# Design review: a minibinder for a Saprospirales lipocalin-like domain-containing protein

Target sequence: MKNLFFTLLALIAFTTVFSCKKDKNEPNSYEFSYDGNKYKLTSGFLTEYGTNGNGSYDWDVYLTSDGIAKEGFRDLTGKGDFIFLDLNSSSSTGLTTGTYTWSTFRDASTITTGFIGLDYDVDNPNGVPLIPATDGTVTIDINGTETTITFSLIMDSGKTVSGEWKGMLQTL

Starting binder sequence: SRRERRRRAGRAYRERLERGEDPYAALEAFAEALGYSPEQRRRIVDKFREQPDFPKRSPIELRFQFAMALAR

In silico complex, binder last:
């Protein structure tokens, strides 16, 4: 009779509910773009400099390729690509979520310096020059132990650096 | 090694500032310890006169800024 078909359909419907799994949409790697090229970013470092004396706090961020690593206390070593962001937050304990805008004054939620190094030898600074920023913005999003850093800078060359990194910032 | 020289130079620089030495003399000594020539050190110090709050910066940031000051 018809009961056999309903039993089979119920079993099939029960098994199909399990198969749906949304793949993660995170990129395989993070990077910045400059002058038509892309440069991978694998590590992030945070350095504390303390109060600016006006209720803001000076924090430096280094986002680096493979080849650049932490060395000892508050130092980096190696050779690779990187971006440096001189950020001022309202917190004495770290960065804060928000947008940091370019300024010559160290107010909270500002970026006061930035530059990139391309195939730069941190151990031999007489090599390839650094490229400084003259303007830009940085967006910070803190979710637990993970920090997302999105940036768009105008470099002294007139060209734009843009990119994103996500991960756990390592204290320098 | 080069890395050890770099660390010693940075530590010596911070100690000079903590003792109250003239910040520009300390900066020049830091650049000298890193191997910059007398002409390069003059250019570095002259650039940093435009940024008198440099004593707040770490030795690692200053090393990058030395390279930038000479990139022309």
């Amino acid at each position: 009779m018809k009961n056999l078909f309903f039993t089979l359909l119920a079993l099939i419907a029960f098994t199909t509910v399990f198969s749906c799994k949304k793949d993660k949409n995170e990129p395989n790697s993070y990077e910045f773009s400059y002058d038509g090229n892309k440069y991978k970013l694998t590590s992030g470092f945070l350095t504390e400099y303390g109060t600016n004396g006006n209720g803001s706090y000076d924090w430096d961020v280094y986002l680096t390729s493979d080849g650049i690593a932490k060395e000892g206390f508050r130092d980096l070593t190696g050779k690779g690509d990187f971006i440096f962001l001189d950020l001022n937050s309202s917190s004495s304990t770290g960065l804060t979520t928000g947008t940091y805008t370019w300024s010559t004054f160290r107010d909270a939620s500002t970026i006061t310096t930035g530059f990139i190094g391309l195939d730069y030898d941190v151990d031999n600074p007489n090599g390839v020059p650094l490229i400084p920023a003259t303007d830009g913005t940085v967006t910070i999003d803190i979710n637990g132990t993970e920090t997302t850093i999105t940036f768009s800078l105008i470099m002294d060359s007139g060209k734009t650096v843009s990119g994103e990194w996500k991960g756990m910032l390592q204290t320098l | 090694s080069r890395r050890e020289r770099r660390r010693r130079a940075g530590r010596a620089y911070r100690e000079r500032l903590e003792r109250g030495e003239d910040p520009y003399a300390a900066l020049e000594a830091f650049a000298e310890a890193l191997g910059y020539s007398p002409e390069q050190r003059r250019r570095i110090v002259d650039k940093f006169r435009e940024q008198p709050d440099f004593p707040k910066r770490s030795p690692i940031e200053l090393r990058f800024q030395f390279a930038m000051a000479l990139a022309r």

The target is a lipocalin-like domain-containing protein from Saprospirales, possibly a single domain of it, and the binder is a 72-residue miniprotein with four helices. The target's strands give the site an aromatic surface of Tyr49, Tyr62, Phe82 and Phe115, along with acidic Asp58 and Asp60. Its loops add more acids (Glu71, Asp75, Asp123), the basic Arg74 and Arg106, and nonpolar residues such as Leu76, Val122, Pro125, Leu130 and Pro132.

Every structure and every statement about binding here comes from computation, with no experimental measurement behind it. Each step makes one or two swaps in the current lead, the best design up to that point. The first lead is the starting binder, which the calculation cannot place reliably on the target.

## 1. Arg3Tyr and Ala67Val

Swapping Arg3Tyr in helix 1 and Ala67Val in helix 4 leaves predicted affinity about the same. An aromatic ring replaces a charge and a methyl group grows into a branched side chain, but the binder has no dependable bound position before or after, so there are no contacts to interpret. Neither swap is kept.

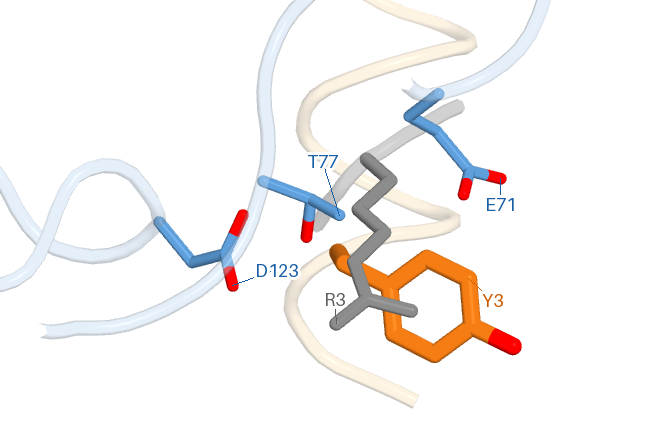
Arg3Tyr, with the old side chain in gray, the new one in orange, and target residues Glu71, Thr77 and Asp123 in blue. Dashes in these pictures mark polar contacts in a single prediction; the text follows the consensus of the predictions, so the two can differ.

## 2. Glu61Thr and Arg63Gln

With Glu61Thr and Arg63Gln, both in helix 4, predicted affinity increases greatly. The binder now takes up a well-defined position. Its Thr61 hydrogen bonds to the target's strand residues Tyr49 and Tyr62, while its Gln63 hydrogen bonds to the backbone of target Val122 and rests against Pro125.

Both swaps trade a charge for a smaller, neutral polar group. A plausible reading is that glutamate is unwelcome near the target's Asp60, whereas threonine's hydroxyl suits the tyrosines. Neither swap is tested alone, so the credit belongs to the pair. This variant becomes the current lead.

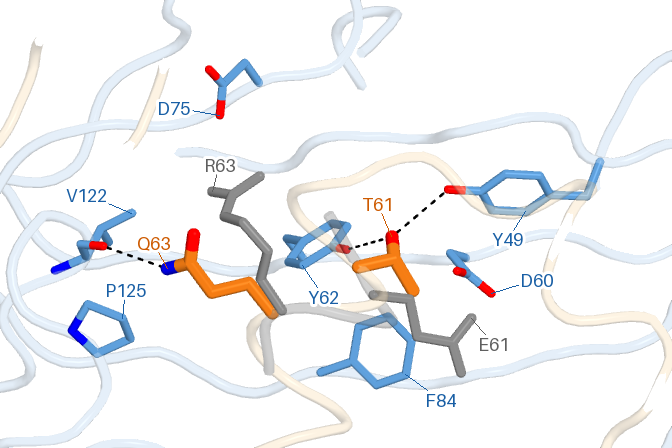
Glu61Thr and Arg63Gln, shown with target residues including Tyr49, Asp60, Tyr62, Val122 and Pro125.

## 3. Thr61Lys and Gln63Trp

At the same helix 4 positions, Thr61Lys and Gln63Trp are strongly disfavored by the calculation. Lys61 gives up the tyrosine hydrogen bonds and forms salt bridges with target Asp60 and Asp86, but also approaches the like charge of target Arg106. Trp63 lies against target Val122, Asp123 and Pro125 without glutamine's backbone hydrogen bond.

Elsewhere, binder Arg7 loses its salt bridge to target Asp75, Leu34 its packing against target Pro125, and Gly35 its backbone bond to target Asn126. The larger side chains may displace the binder enough to outweigh their new contacts. The lead keeps Thr61 and Gln63.

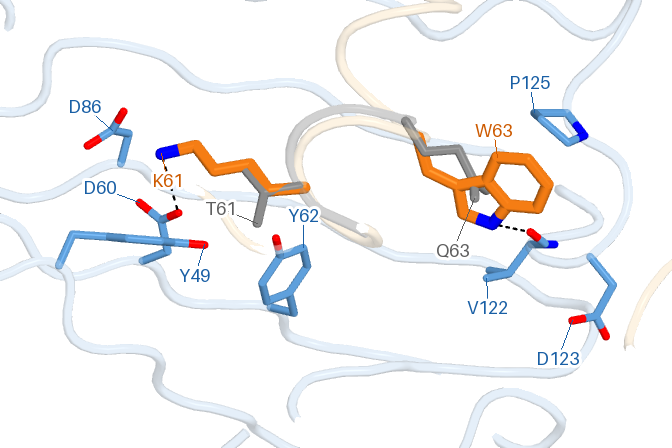
Thr61Lys and Gln63Trp among target Tyr49, Asp60, Tyr62, Asp86, Val122, Asp123 and Pro125.

## 4. Thr61His

The single helix 4 swap Thr61His makes no appreciable difference to predicted affinity. Histidine replaces the bonds to target Tyr49 and Tyr62 with a hydrogen bond to Asp60 and packing against Phe84, while binder Arg7 loses its salt bridge to target Asp75. Gains and losses appear to balance, suggesting that threonine's particular bonds are replaceable. Thr61 stays.

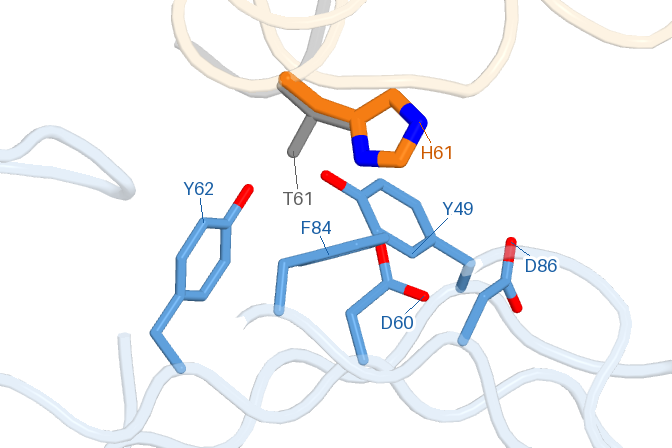
Thr61His beside target Tyr49, Asp60, Tyr62, Phe84 and Asp86.

## 5. Arg6Leu and Met68Gln

Arg6Leu in helix 1, together with Met68Gln in helix 4, is expected to hurt binding badly. Arg6 forms salt bridges with target Asp75 and Asp123, hydrogen bonds to the Leu76 backbone and lies along Val122 and Asp123, linking separate target loops. Leucine touches target Asp123 and Pro125 but can supply none of those polar bonds.

Binder Met68 covers target Phe115 and Pro132, whereas the more polar glutamine reaches only Phe115. Each swap seems to mismatch its surroundings, and either could account for the drop. Both are discarded.

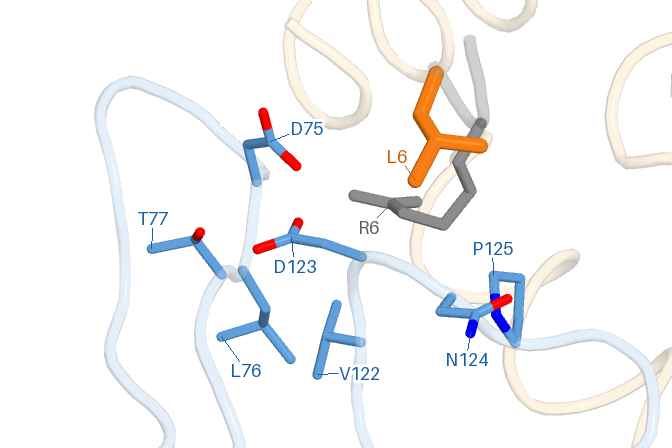
Arg6Leu with target residues including Asp75, Leu76, Val122, Asp123 and Pro125.

## 6. Arg3Thr and Arg57Gln

When Arg3Thr in helix 1 joins Arg57Gln in the loop before helix 4, predicted affinity decreases sharply. Thr3 retains the packing against target Asp123 and adds a hydrogen bond to it. Gln57 still meets target Tyr49 and removes a like charge near Arg106, but forfeits the salt bridges to Asp58 and Asp60.

Binder Thr61 gains contact with target Phe84, while the backbone bonds from Leu34 and Gly35 to target Asn126 disappear, as does Phe64's contact with target Leu76. Losing positive charge at an acidic site is a likely cause, though the swaps cannot be separated. The lead retains both arginines.

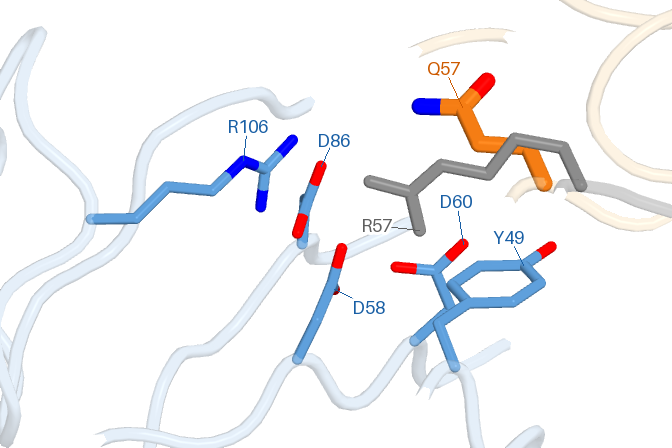
Arg57Gln near target Tyr49, Asp58, Asp60, Asp86 and Arg106.

## 7. Leu34Thr and Tyr36Pro

This step pairs Leu34Thr in helix 2 with Tyr36Pro in the following loop, and the calculation heavily disfavors it. In the lead, Leu34 sits against target Pro125 and hydrogen bonds through its backbone to target Asn126, which binder Tyr36 also touches.

The variant has no reliable placement, so its contacts are unknown. Threonine is a poorer helix former than leucine and proline restricts the backbone, so the pair may distort this corner of the binder. Neither is carried forward.

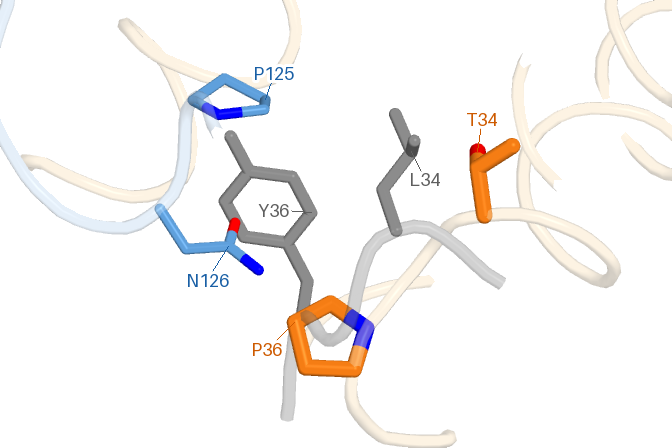
Leu34Thr and Tyr36Pro with target Pro125 and Asn126.

## 8. Lys47Ala and Ile60Leu

Lys47Ala in helix 3 and Ile60Leu in helix 4 are together expected to help binding. Position 47 has no persistent target contact with either side chain. Ile60 touches target Asp75, and Leu60 extends that contact to Leu76, although binder Phe64 no longer meets Leu76 and Gly35 loses its backbone bond to target Asn126.

Leucine branches farther from the backbone, which may fit this target loop better. An indirect contribution from helix-friendly alanine remains possible. Both swaps enter the current lead.

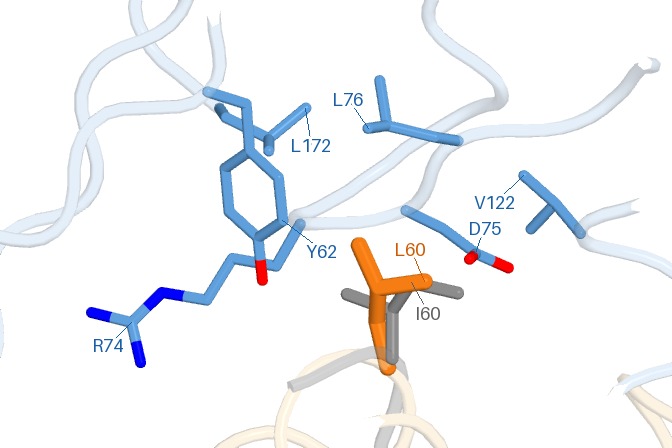
Ile60Leu among target Tyr62, Arg74, Asp75, Leu76, Val122 and Leu172.

## 9. Leu60Gln and Met68Gln

Introducing Leu60Gln and Met68Gln into helix 4 causes a large decrease in predicted affinity. The lead's Leu60 lies against target Asp75 and Leu76, and its Met68 against target Phe115, Leu130 and Pro132. With glutamines there, no trustworthy bound arrangement emerges. Burying amides against largely nonpolar patches probably costs hydration without offering enough hydrogen bonds in return. The lead is unchanged.

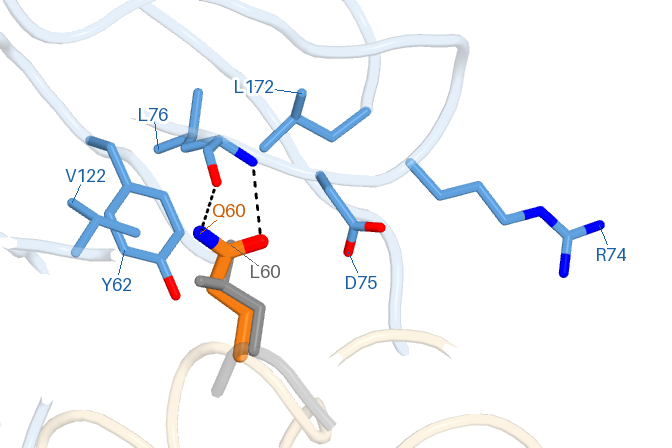
Leu60Gln with target Tyr62, Arg74, Asp75, Leu76, Val122 and Leu172.

## 10. Ala71Leu

With Ala71Leu alone, near the end of helix 4, predicted affinity increases. Alanine only grazes target Leu130, while leucine reaches far enough to settle against target Pro132. The gain belongs to this one swap, and it probably comes from extending the nonpolar contact that binder Met68 makes a helical turn earlier. Leu71 joins the current lead.

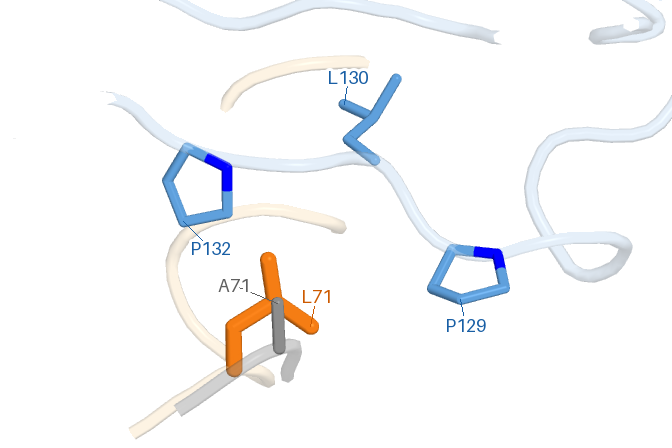
Ala71Leu beside target Pro129, Leu130 and Pro132.

## 11. Gln65Lys and Met68Leu

The helix 4 pair Gln65Lys and Met68Leu is strongly disfavored by the calculation. Gln65 has no lasting target contact in the lead, whereas Met68 engages target Phe115, Leu130 and Pro132. The variant cannot be positioned with confidence.

Leucine is also hydrophobic, so this patch may need methionine's flexible, unbranched shape. The added charge at binder position 65 could also be responsible. Both swaps are dropped.

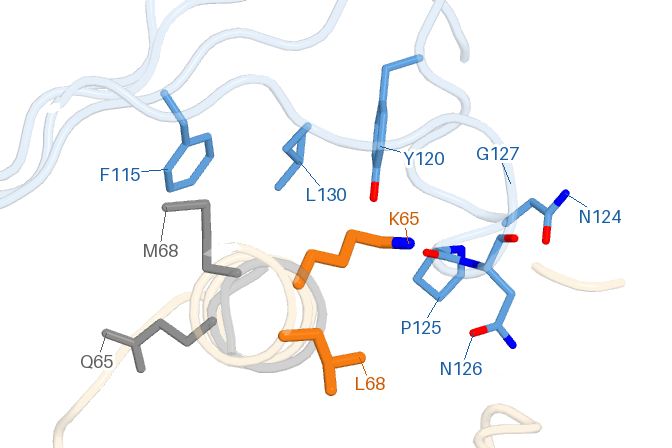
Gln65Lys and Met68Leu, with the variant laid onto the earlier design's pose, near target residues including Phe115, Tyr120, Asn126 and Leu130.

## 12. Thr61Met

After Thr61Met in helix 4, predicted affinity is roughly level. Methionine exchanges the hydrogen bonds to target Tyr49 and Tyr62 for packing against Phe84 and Phe115. Binder Arg2 loses contact with target Asp123, and Ser58 its backbone bond to target Tyr49. As with histidine, a different set of contacts seems to compensate without adding anything overall. The lead keeps threonine.

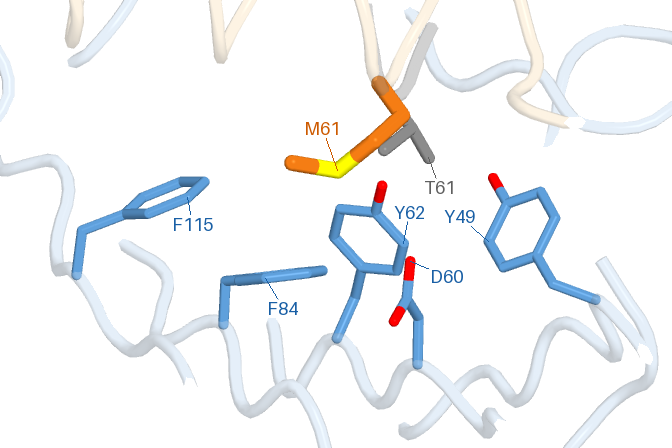
Thr61Met among target Tyr49, Asp60, Tyr62, Phe84 and Phe115.

## 13. Arg7Asn and Met68Trp

Combining Arg7Asn in helix 1 with Met68Trp in helix 4 is expected to hurt binding severely. The lead's Arg7 forms salt bridges with target Glu71 and Asp75, and also lies against Glu71 and bonds to its backbone. Short, neutral asparagine cannot make those bridges, and tryptophan may be too bulky for methionine's place by target Phe115, Leu130 and Pro132. Both explanations are inferences, since the variant lacks a credible bound position. Neither swap is adopted.

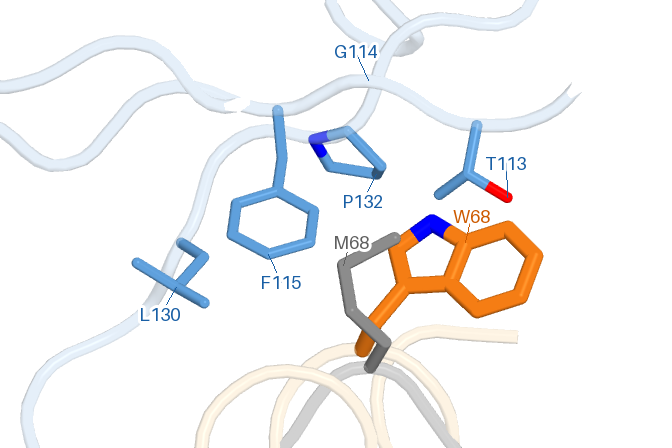
Met68Trp with target Thr113, Gly114, Phe115, Leu130 and Pro132.

## 14. Phe30Tyr

Phe30Tyr in helix 2 is essentially neutral in the calculation. Neither ring makes sustained contact with the target, so the added hydroxyl presumably has nothing to contribute at the interface. Phe30 remains.

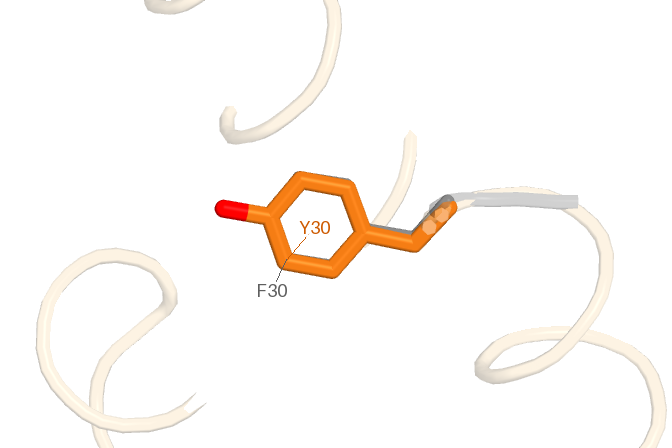
Phe30Tyr, with no target residue close enough to be drawn.

## 15. Phe30Tyr and Ser37Thr

Repeating Phe30Tyr alongside Ser37Thr, in the loop after helix 2, leaves predicted affinity about where it is. Neither position engages the target consistently before or after, which fits the tolerance of these conservative swaps. The current lead stands.

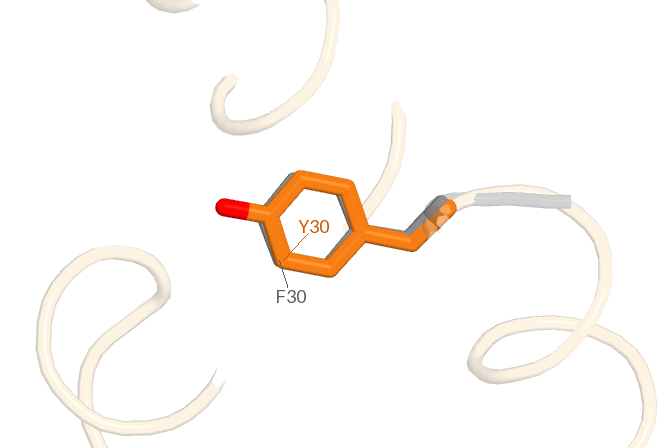
Phe30Tyr in the paired variant, with no target residue near enough to show.

## The final design

The best design is the lead from step 10, carrying Lys47Ala, Ile60Leu, Glu61Thr, Arg63Gln and Ala71Leu. The calculation favors it far above the starting binder and models its interface with confidence.

Final binder sequence: SRRERRRRAGRAYRERLERGEDPYAALEAFAEALGYSPEQRRRIVDAFREQPDFPKRSPLTLQFQFAMALLR

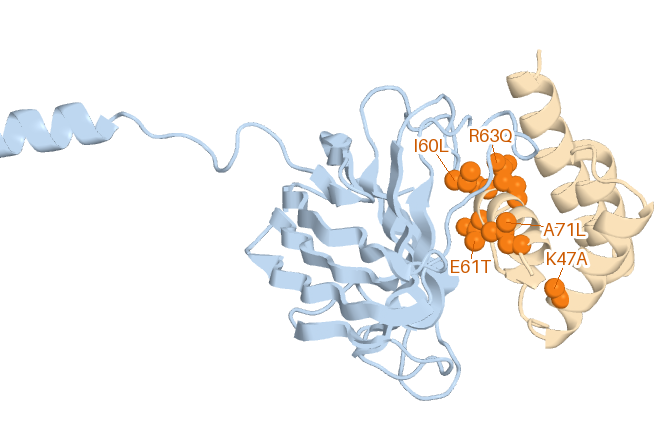
The whole final complex, with the target in pale blue, the binder in pale orange, and side chains that differ from the start as orange spheres.

## What this target wants from a binder

The predictions favor a nonpolar face on helix 4. Binder Leu60 meets target Tyr62, Asp75 and Leu76, and Phe64, which is never swapped, sits among target Tyr62, Phe82, Phe115, Tyr120 and Leu130. Met68 covers target Phe115, Leu130 and Pro132, and Leu71 extends that cover at Pro132. Every variant with glutamine, leucine or tryptophan at 68 fares far worse, always alongside a second swap, so methionine is the best-supported choice.

On the same helix, the favored designs have neutral residues at 61 and 63. Threonine, histidine and methionine perform similarly at 61, and Gln63 supplies a hydrogen bond to the target's Val122 backbone. The pairs Glu61 with Arg63 and Lys61 with Trp63 are disfavored.

Around this face, the predictions favor long, positive side chains. Binder Arg3, Arg6 and Arg7 serve the target's Glu71, Asp75 and Asp123, while Lys56 and Arg57 pair with target Asp58. Binder Ser58 bonds to target Tyr49, and Leu34 and Tyr36 hold target Asn126. On the evidence of paired swaps, the changes to avoid are stripping away these arginines, putting polar groups on the nonpolar patches, and placing helix-weakening or rigid residues where helix 2 meets its loop.